The target was a DUF4397 domain-containing protein from Arcticibacter.

Target sequence: MKISNISLSKLFLFAAAGLTLSLSSCSKDDDFEAGGSVNIKVVNAAESSPAQDVFINDTKINSSAVAYSQSTGYFTTPNSGNDRRVEFRTTGTTNVFESEDTDLRQNGNYTFFLTGTGSSADIQVAEDNLSAPSSGKAKVRFLHVSGAVAEDIDIYNGTVKIVGDLERGDEVTGFQEVNAGVTGFGILPLGNTNITAVTNISFAALEAGKIYTILIYGSTTASANVIAHN

Starting minibinder sequence: MEEIYEQLLEVFEQGKEKGLSDEEIARLQVILVSRKFDLDLEELVEAIKEIKETKEFSEEESEVVDLTLKLAEEDYAAQLAAQ

Structure prediction before any mutation:
């Protein structure tokens, strides 16, 4: 049975009856209003990079340096707007390691990934949909930066392919649901039929209601960093 | 059918050499046999059933292949339920 019409949206509209007209009139232009709150998580996925500080329009947003394979919690910064300049700078210097311009939606949740190496470093900006997973489930997405497995991979949960043709350095996947209690995934090179090329990544059991980015990293052995969003 | 039987045995032997558990080997038999022979789940289930009726397995091999059939049948049932 499907629930037609979201009851929460109806209750929200009732509670704001006197403000309903103003909300509908402001919806489009307010998404990228400059100087509003935005929530940012940082992940350094750039192998061999020095530790990083992160800036938006010259304002530092991180508290501690972010080393390769580390992530932060979300921090709130008054830096929403169009054409926000994101810079990863080598910690302890003014040197910009990599930069990217991006639009940041007011009240949005974002993850900034640093990927690649040296002159090939890139920043990815992902907007994070943190809506709760279904009962008994977790949400997962994948970023592949490992040199220890093939450039193009498939990812398996048990016997089920959950990600196909994921290229190293490509954009992080979208979130999908998996059962709570999962402790690992299998990785096969794209098109592989040989057991000797199969790699497993392992981690503590995923928790119901949790939302994760699974960073697949490592140059000699593929490992997982299981990055919680909530 | 002979090629599928041989692949089941090859995955078993290589899995044992790598120290994998019976469940891990069964999982890989489902994945790797399906990929090599381009079988859908129904075809995989039917092939394994026929091979169990017509080919010989050691006791250890038979225990693993029983798990493989179970996993394939569970996956097939889940596929039908999702339609």

All structures and changes in binding described here were computed rather than measured.

The first round combined Q14E and R27E, and this variant was predicted to bind about as well as the starting design. On binder helix 1, E14 lay against target I195 as Q14 had. On helix 2, R27 had rested on target G158 and T159 and hydrogen-bonded to the G158 backbone, whereas E27 touched only T159. That hydrogen bond therefore seemed dispensable. The starting design remained the current lead.

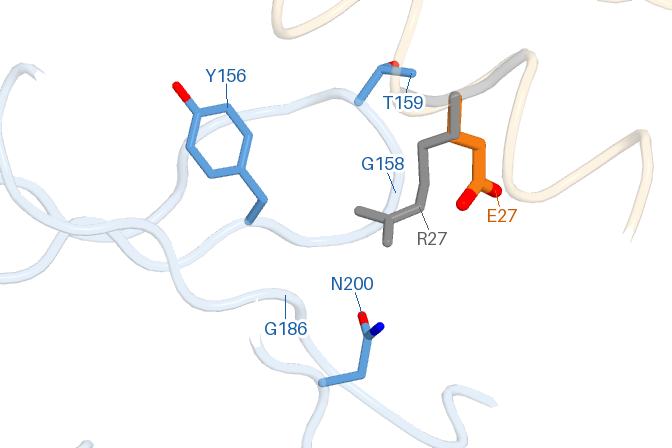
R27E near target Y156, G158 and T159, with the old side chain in gray, the new one in orange and target residues in blue. Only one of the repeated predictions is pictured each time, with dashes for its possible hydrogen bonds; some don't hold up in repeat predictions, and the text doesn't count them.

The next replacement, R35Y, sharply decreased the binder's predicted affinity. From helix 2, R35 had formed a salt bridge with target D154, hydrogen-bonded to Y156 and the backbone of P189 and N192, and lain against L188 and G191. The variant could not be placed reliably on the target. A rigid, uncharged tyrosine presumably could not reproduce the charge pairing and spread of hydrogen bonds that arginine offered.

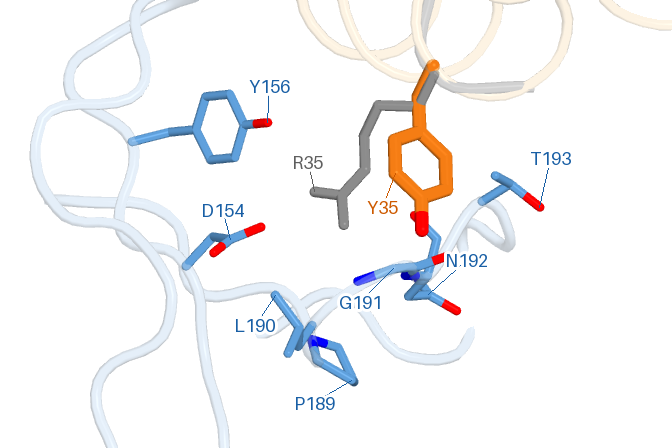
R35Y overlaid on the earlier design's pose, near target D154, Y156, P189 and N192.

Round three paired I31L with L32K, and the modelled binder held the target far more loosely. Both positions lay on helix 2, where I31 had contacted target Y156 and T159, and L32 had contacted T193 and I195. No dependable binding geometry emerged. Lysine may have brought a charge into a nonpolar contact, and leucine may have fitted differently from isoleucine, but their effects could not be separated.

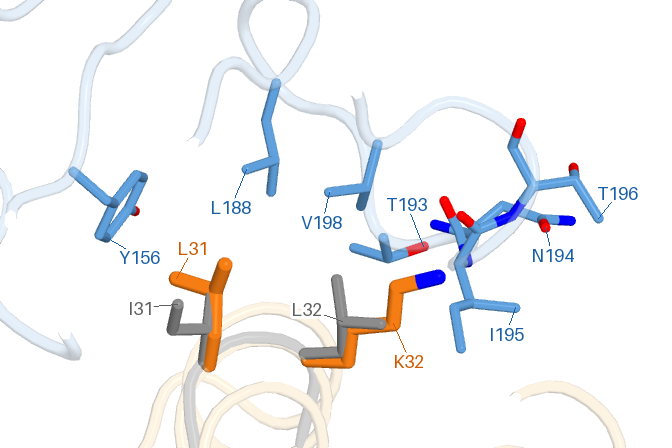
I31L and L32K overlaid on the earlier design's pose, near target Y156, L188, T193 and I195.

Predicted binding with R35H worsened greatly, and the binder's position on the target became uncertain. Histidine can donate hydrogen bonds, but it is shorter than arginine and mostly neutral at physiological pH. It probably could not bridge target D154 and the loop backbone at P189 and N192.

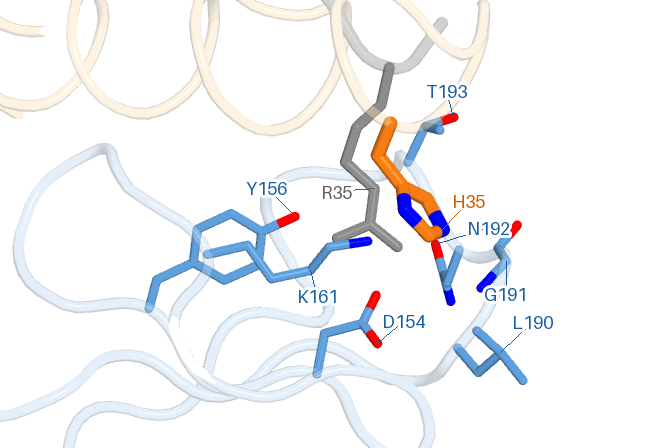
R35H near target D154, Y156 and N192.

With I31P and R35L together, the binder appeared in the predictions to bind much less tightly. No trustworthy complex was obtained, and either replacement could have been responsible. Proline lacks the amide hydrogen needed within a helix and may have distorted helix 2 where it met target Y156 and T159. Leucine offered no polar group for D154.

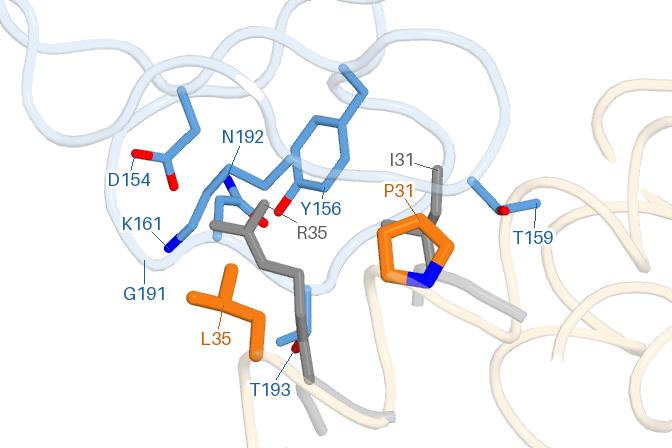
I31P and R35L near target D154, Y156, T159 and N192.

In round six, the variant carrying V11A and I31V was computed to be a far weaker binder than the current lead. V11, on binder helix 1, had only grazed target I195, while I31 had sat against Y156 and T159. Both replacements trimmed nonpolar side chains, and the variant found no well-defined position. Looser packing at the interface or within the binder was a plausible cause, though neither change was tested alone.

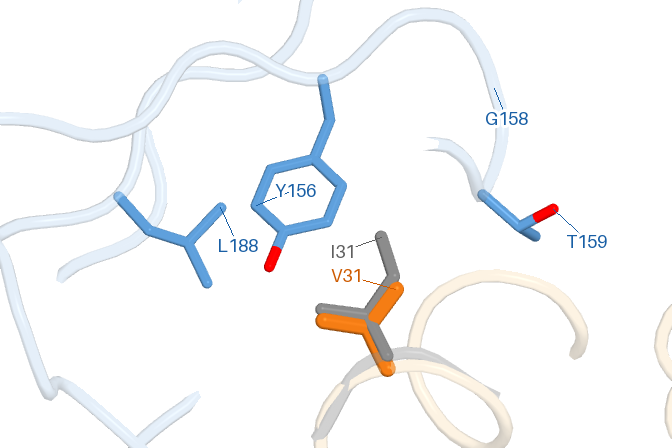
I31V overlaid on the earlier design's pose, near target Y156, T159 and L188.

R27F lowered the predicted affinity steeply and left the arrangement of the complex unresolved. Loss of the hydrogen bond to target G158 was an unlikely explanation, because the glutamate in the first round had also lacked it. More probably, a bulky, nonpolar ring was poorly suited to the space beside the G158–T159 loop.

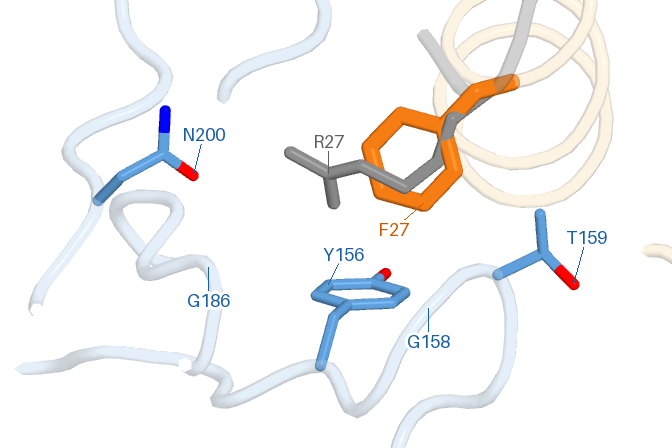
R27F near target Y156, G158 and T159.

Round eight introduced L32W, which was expected to bind far more loosely. Leucine had fitted against target T193 and I195, but the tryptophan variant could not be docked with confidence. Since tryptophan is also largely nonpolar, the result suggested that size and shape mattered here as well as hydrophobicity.

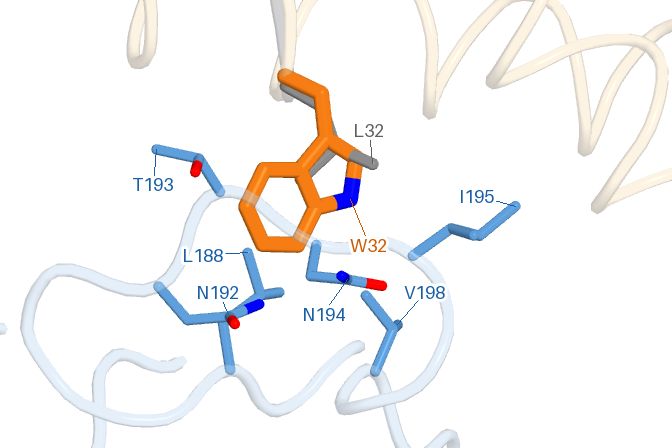
L32W overlaid on the earlier design's pose, near target T193, I195 and V198.

Predicted binding with R27D held at about the same level. Like glutamate, aspartate retained the contact with target T159 and gave up those with G158. The position thus seemed to accept polar side chains of either charge and of different lengths. The replacement was not carried forward.

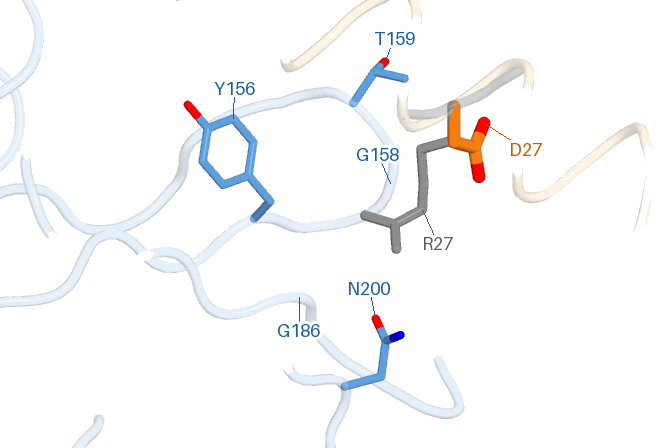
R27D near target Y156, G158 and T159.

With Q14Y and K36S, the modelled binder appeared to bind much less tightly. Binder Q14 had lain against target I195, and K36, on helix 2, against T193. The variant's placement was unreliable. Tyrosine may have crowded I195, or serine may have been too short to reach T193, and the pair did not distinguish these possibilities.

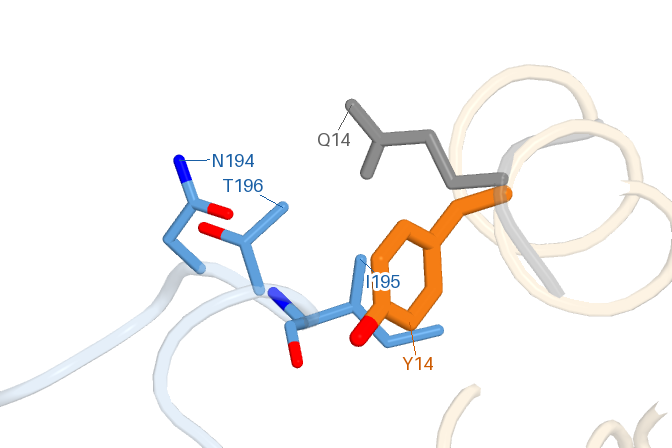
Q14Y overlaid on the earlier design's pose, near target N194, I195 and T196.

In round eleven, the S34R variant was predicted to be a stronger binder and became the current lead. Neither serine nor arginine at this helix 2 position made a lasting contact with the target. Elsewhere, Q7 on binder helix 1 gained a hydrogen bond to the backbone of target T193. The benefit may therefore have been indirect, perhaps through a small shift in how the helices sat.

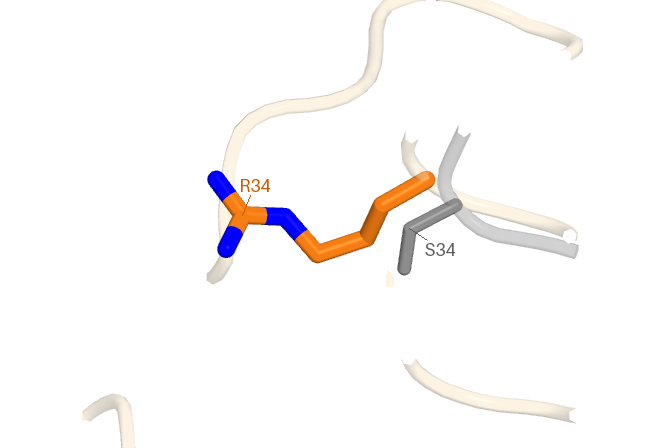
S34R, with no target residue close enough to be drawn.

Made on that background, Q7M and R27E together increased the predicted affinity, and both were carried forward. M7 only brushed target T193, where Q7 had formed its hydrogen bond. E27 stayed against G158 and T159 but lost the hydrogen bonds that R27 had made, in this background, to the G158 backbone and N200. The contacts did not explain the gain, and they cast doubt on the Q7 hydrogen bond as the reason for the previous one.

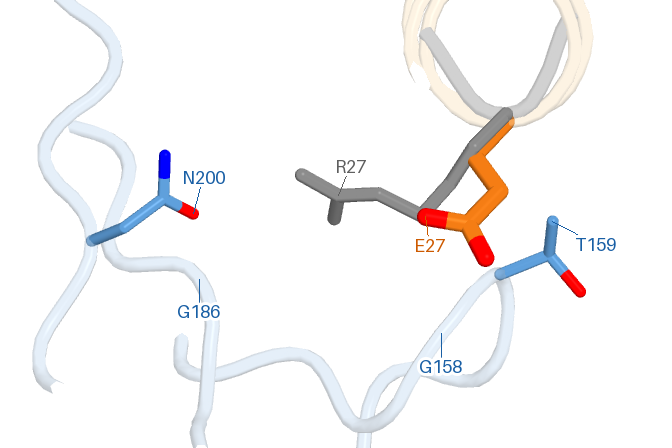
R27E near target G158, T159 and N200.

Round thirteen introduced L32Q, and the resulting binder was computed to hold the target far more loosely than the current lead. It had no convincing position on the target. Glutamine is close to leucine in size but ends in a polar amide. Taken with the tryptophan and lysine variants, this suggested that target T193 and I195 called for a partner both nonpolar and moderate in bulk.

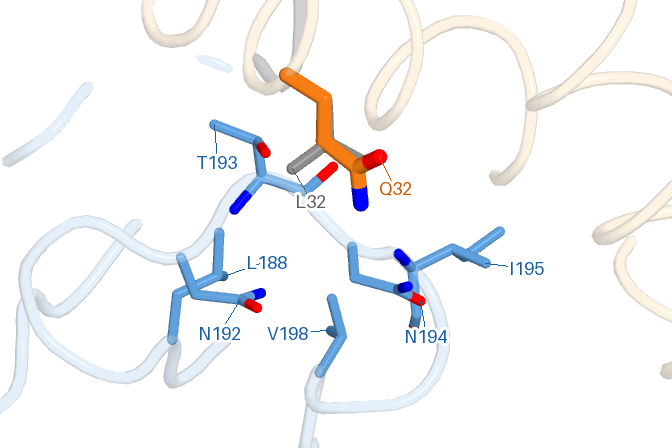
L32Q overlaid on the earlier design's pose, near target T193, I195 and V198.

Predicted binding with the reversion E27R was essentially unchanged. Arginine restored the hydrogen bond to the target G158 backbone and, like glutamate, lay against G158 and T159. Because the two residues performed alike when M7 was present, the gain in round twelve probably came from Q7M. The current lead kept E27.

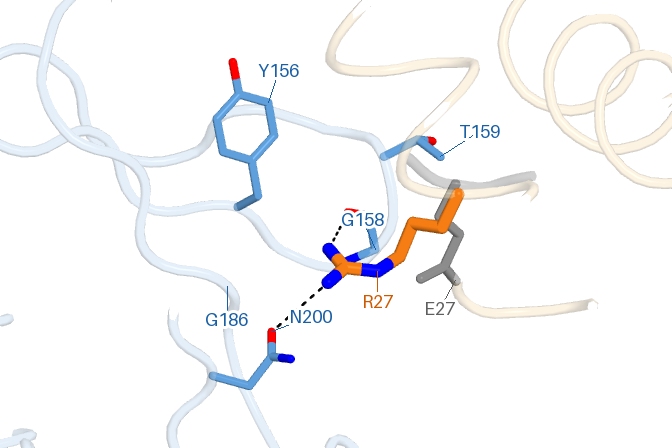
E27R near target Y156, G158 and T159.

With E23F, the binder appeared in the predictions to bind more tightly, and the replacement was retained. Neither glutamate nor phenylalanine at this position, early in helix 2, touched the target consistently. The change removed a negative charge and added an aromatic ring, but the contacts gave no account of why that helped.

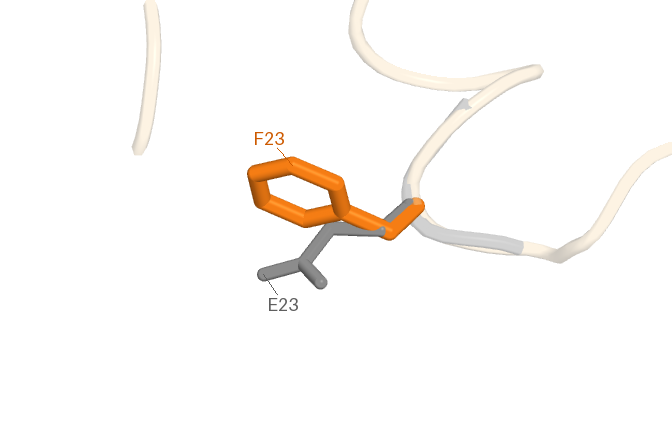
E23F, with no target residue close enough to be drawn.

The best design overall carried Q7M, E23F, R27E and S34R. It was predicted to bind far better than the starting design, with a confidently modelled interface.

Final sequence: MEEIYEMLLEVFEQGKEKGLSDFEIAELQVILVRRKFDLDLEELVEAIKEIKETKEFSEEESEVVDLTLKLAEEDYAAQLAAQ

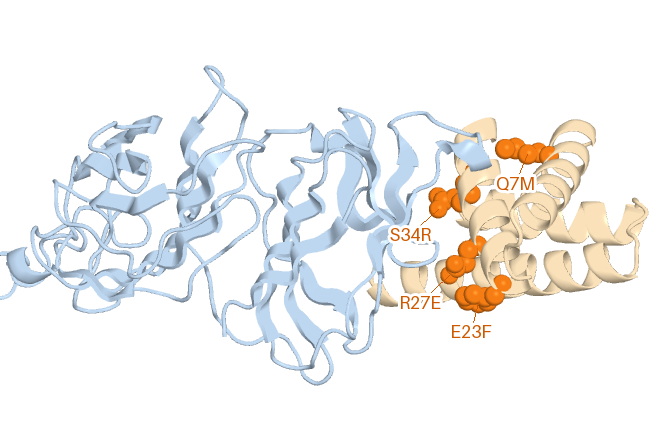
The final complex, with the target in pale blue, the binder in pale orange and side chains that differ from the start as orange spheres.

Overall, the predictions favored preserving the binding face of helix 2. Position 35 called for arginine, which reached target D154, Y156 and the backbone of P189 and N192, and which neither tyrosine nor histidine could replace. Position 32 called for a medium-sized aliphatic residue such as leucine against T193 and I195, with polar or very bulky substitutes best avoided. Isoleucine was the safest choice at 31, against Y156 and T159, although it was only ever replaced alongside another residue. Around this core, binder Q14, K18 and L28 covered target I195, K36 lay against T193, V30 contacted T159, and D75 on helix 4 hydrogen-bonded to T159. Of these, only Q14 and K36 were varied, and the combination of tyrosine at 14 with serine at 36 was disfavored. Position 27 accepted arginine, glutamate or aspartate, but not phenylalanine. The predicted gains came from the margins, with arginine at 34, phenylalanine at 23 and probably methionine at 7, where direct contact with the target was faint or absent.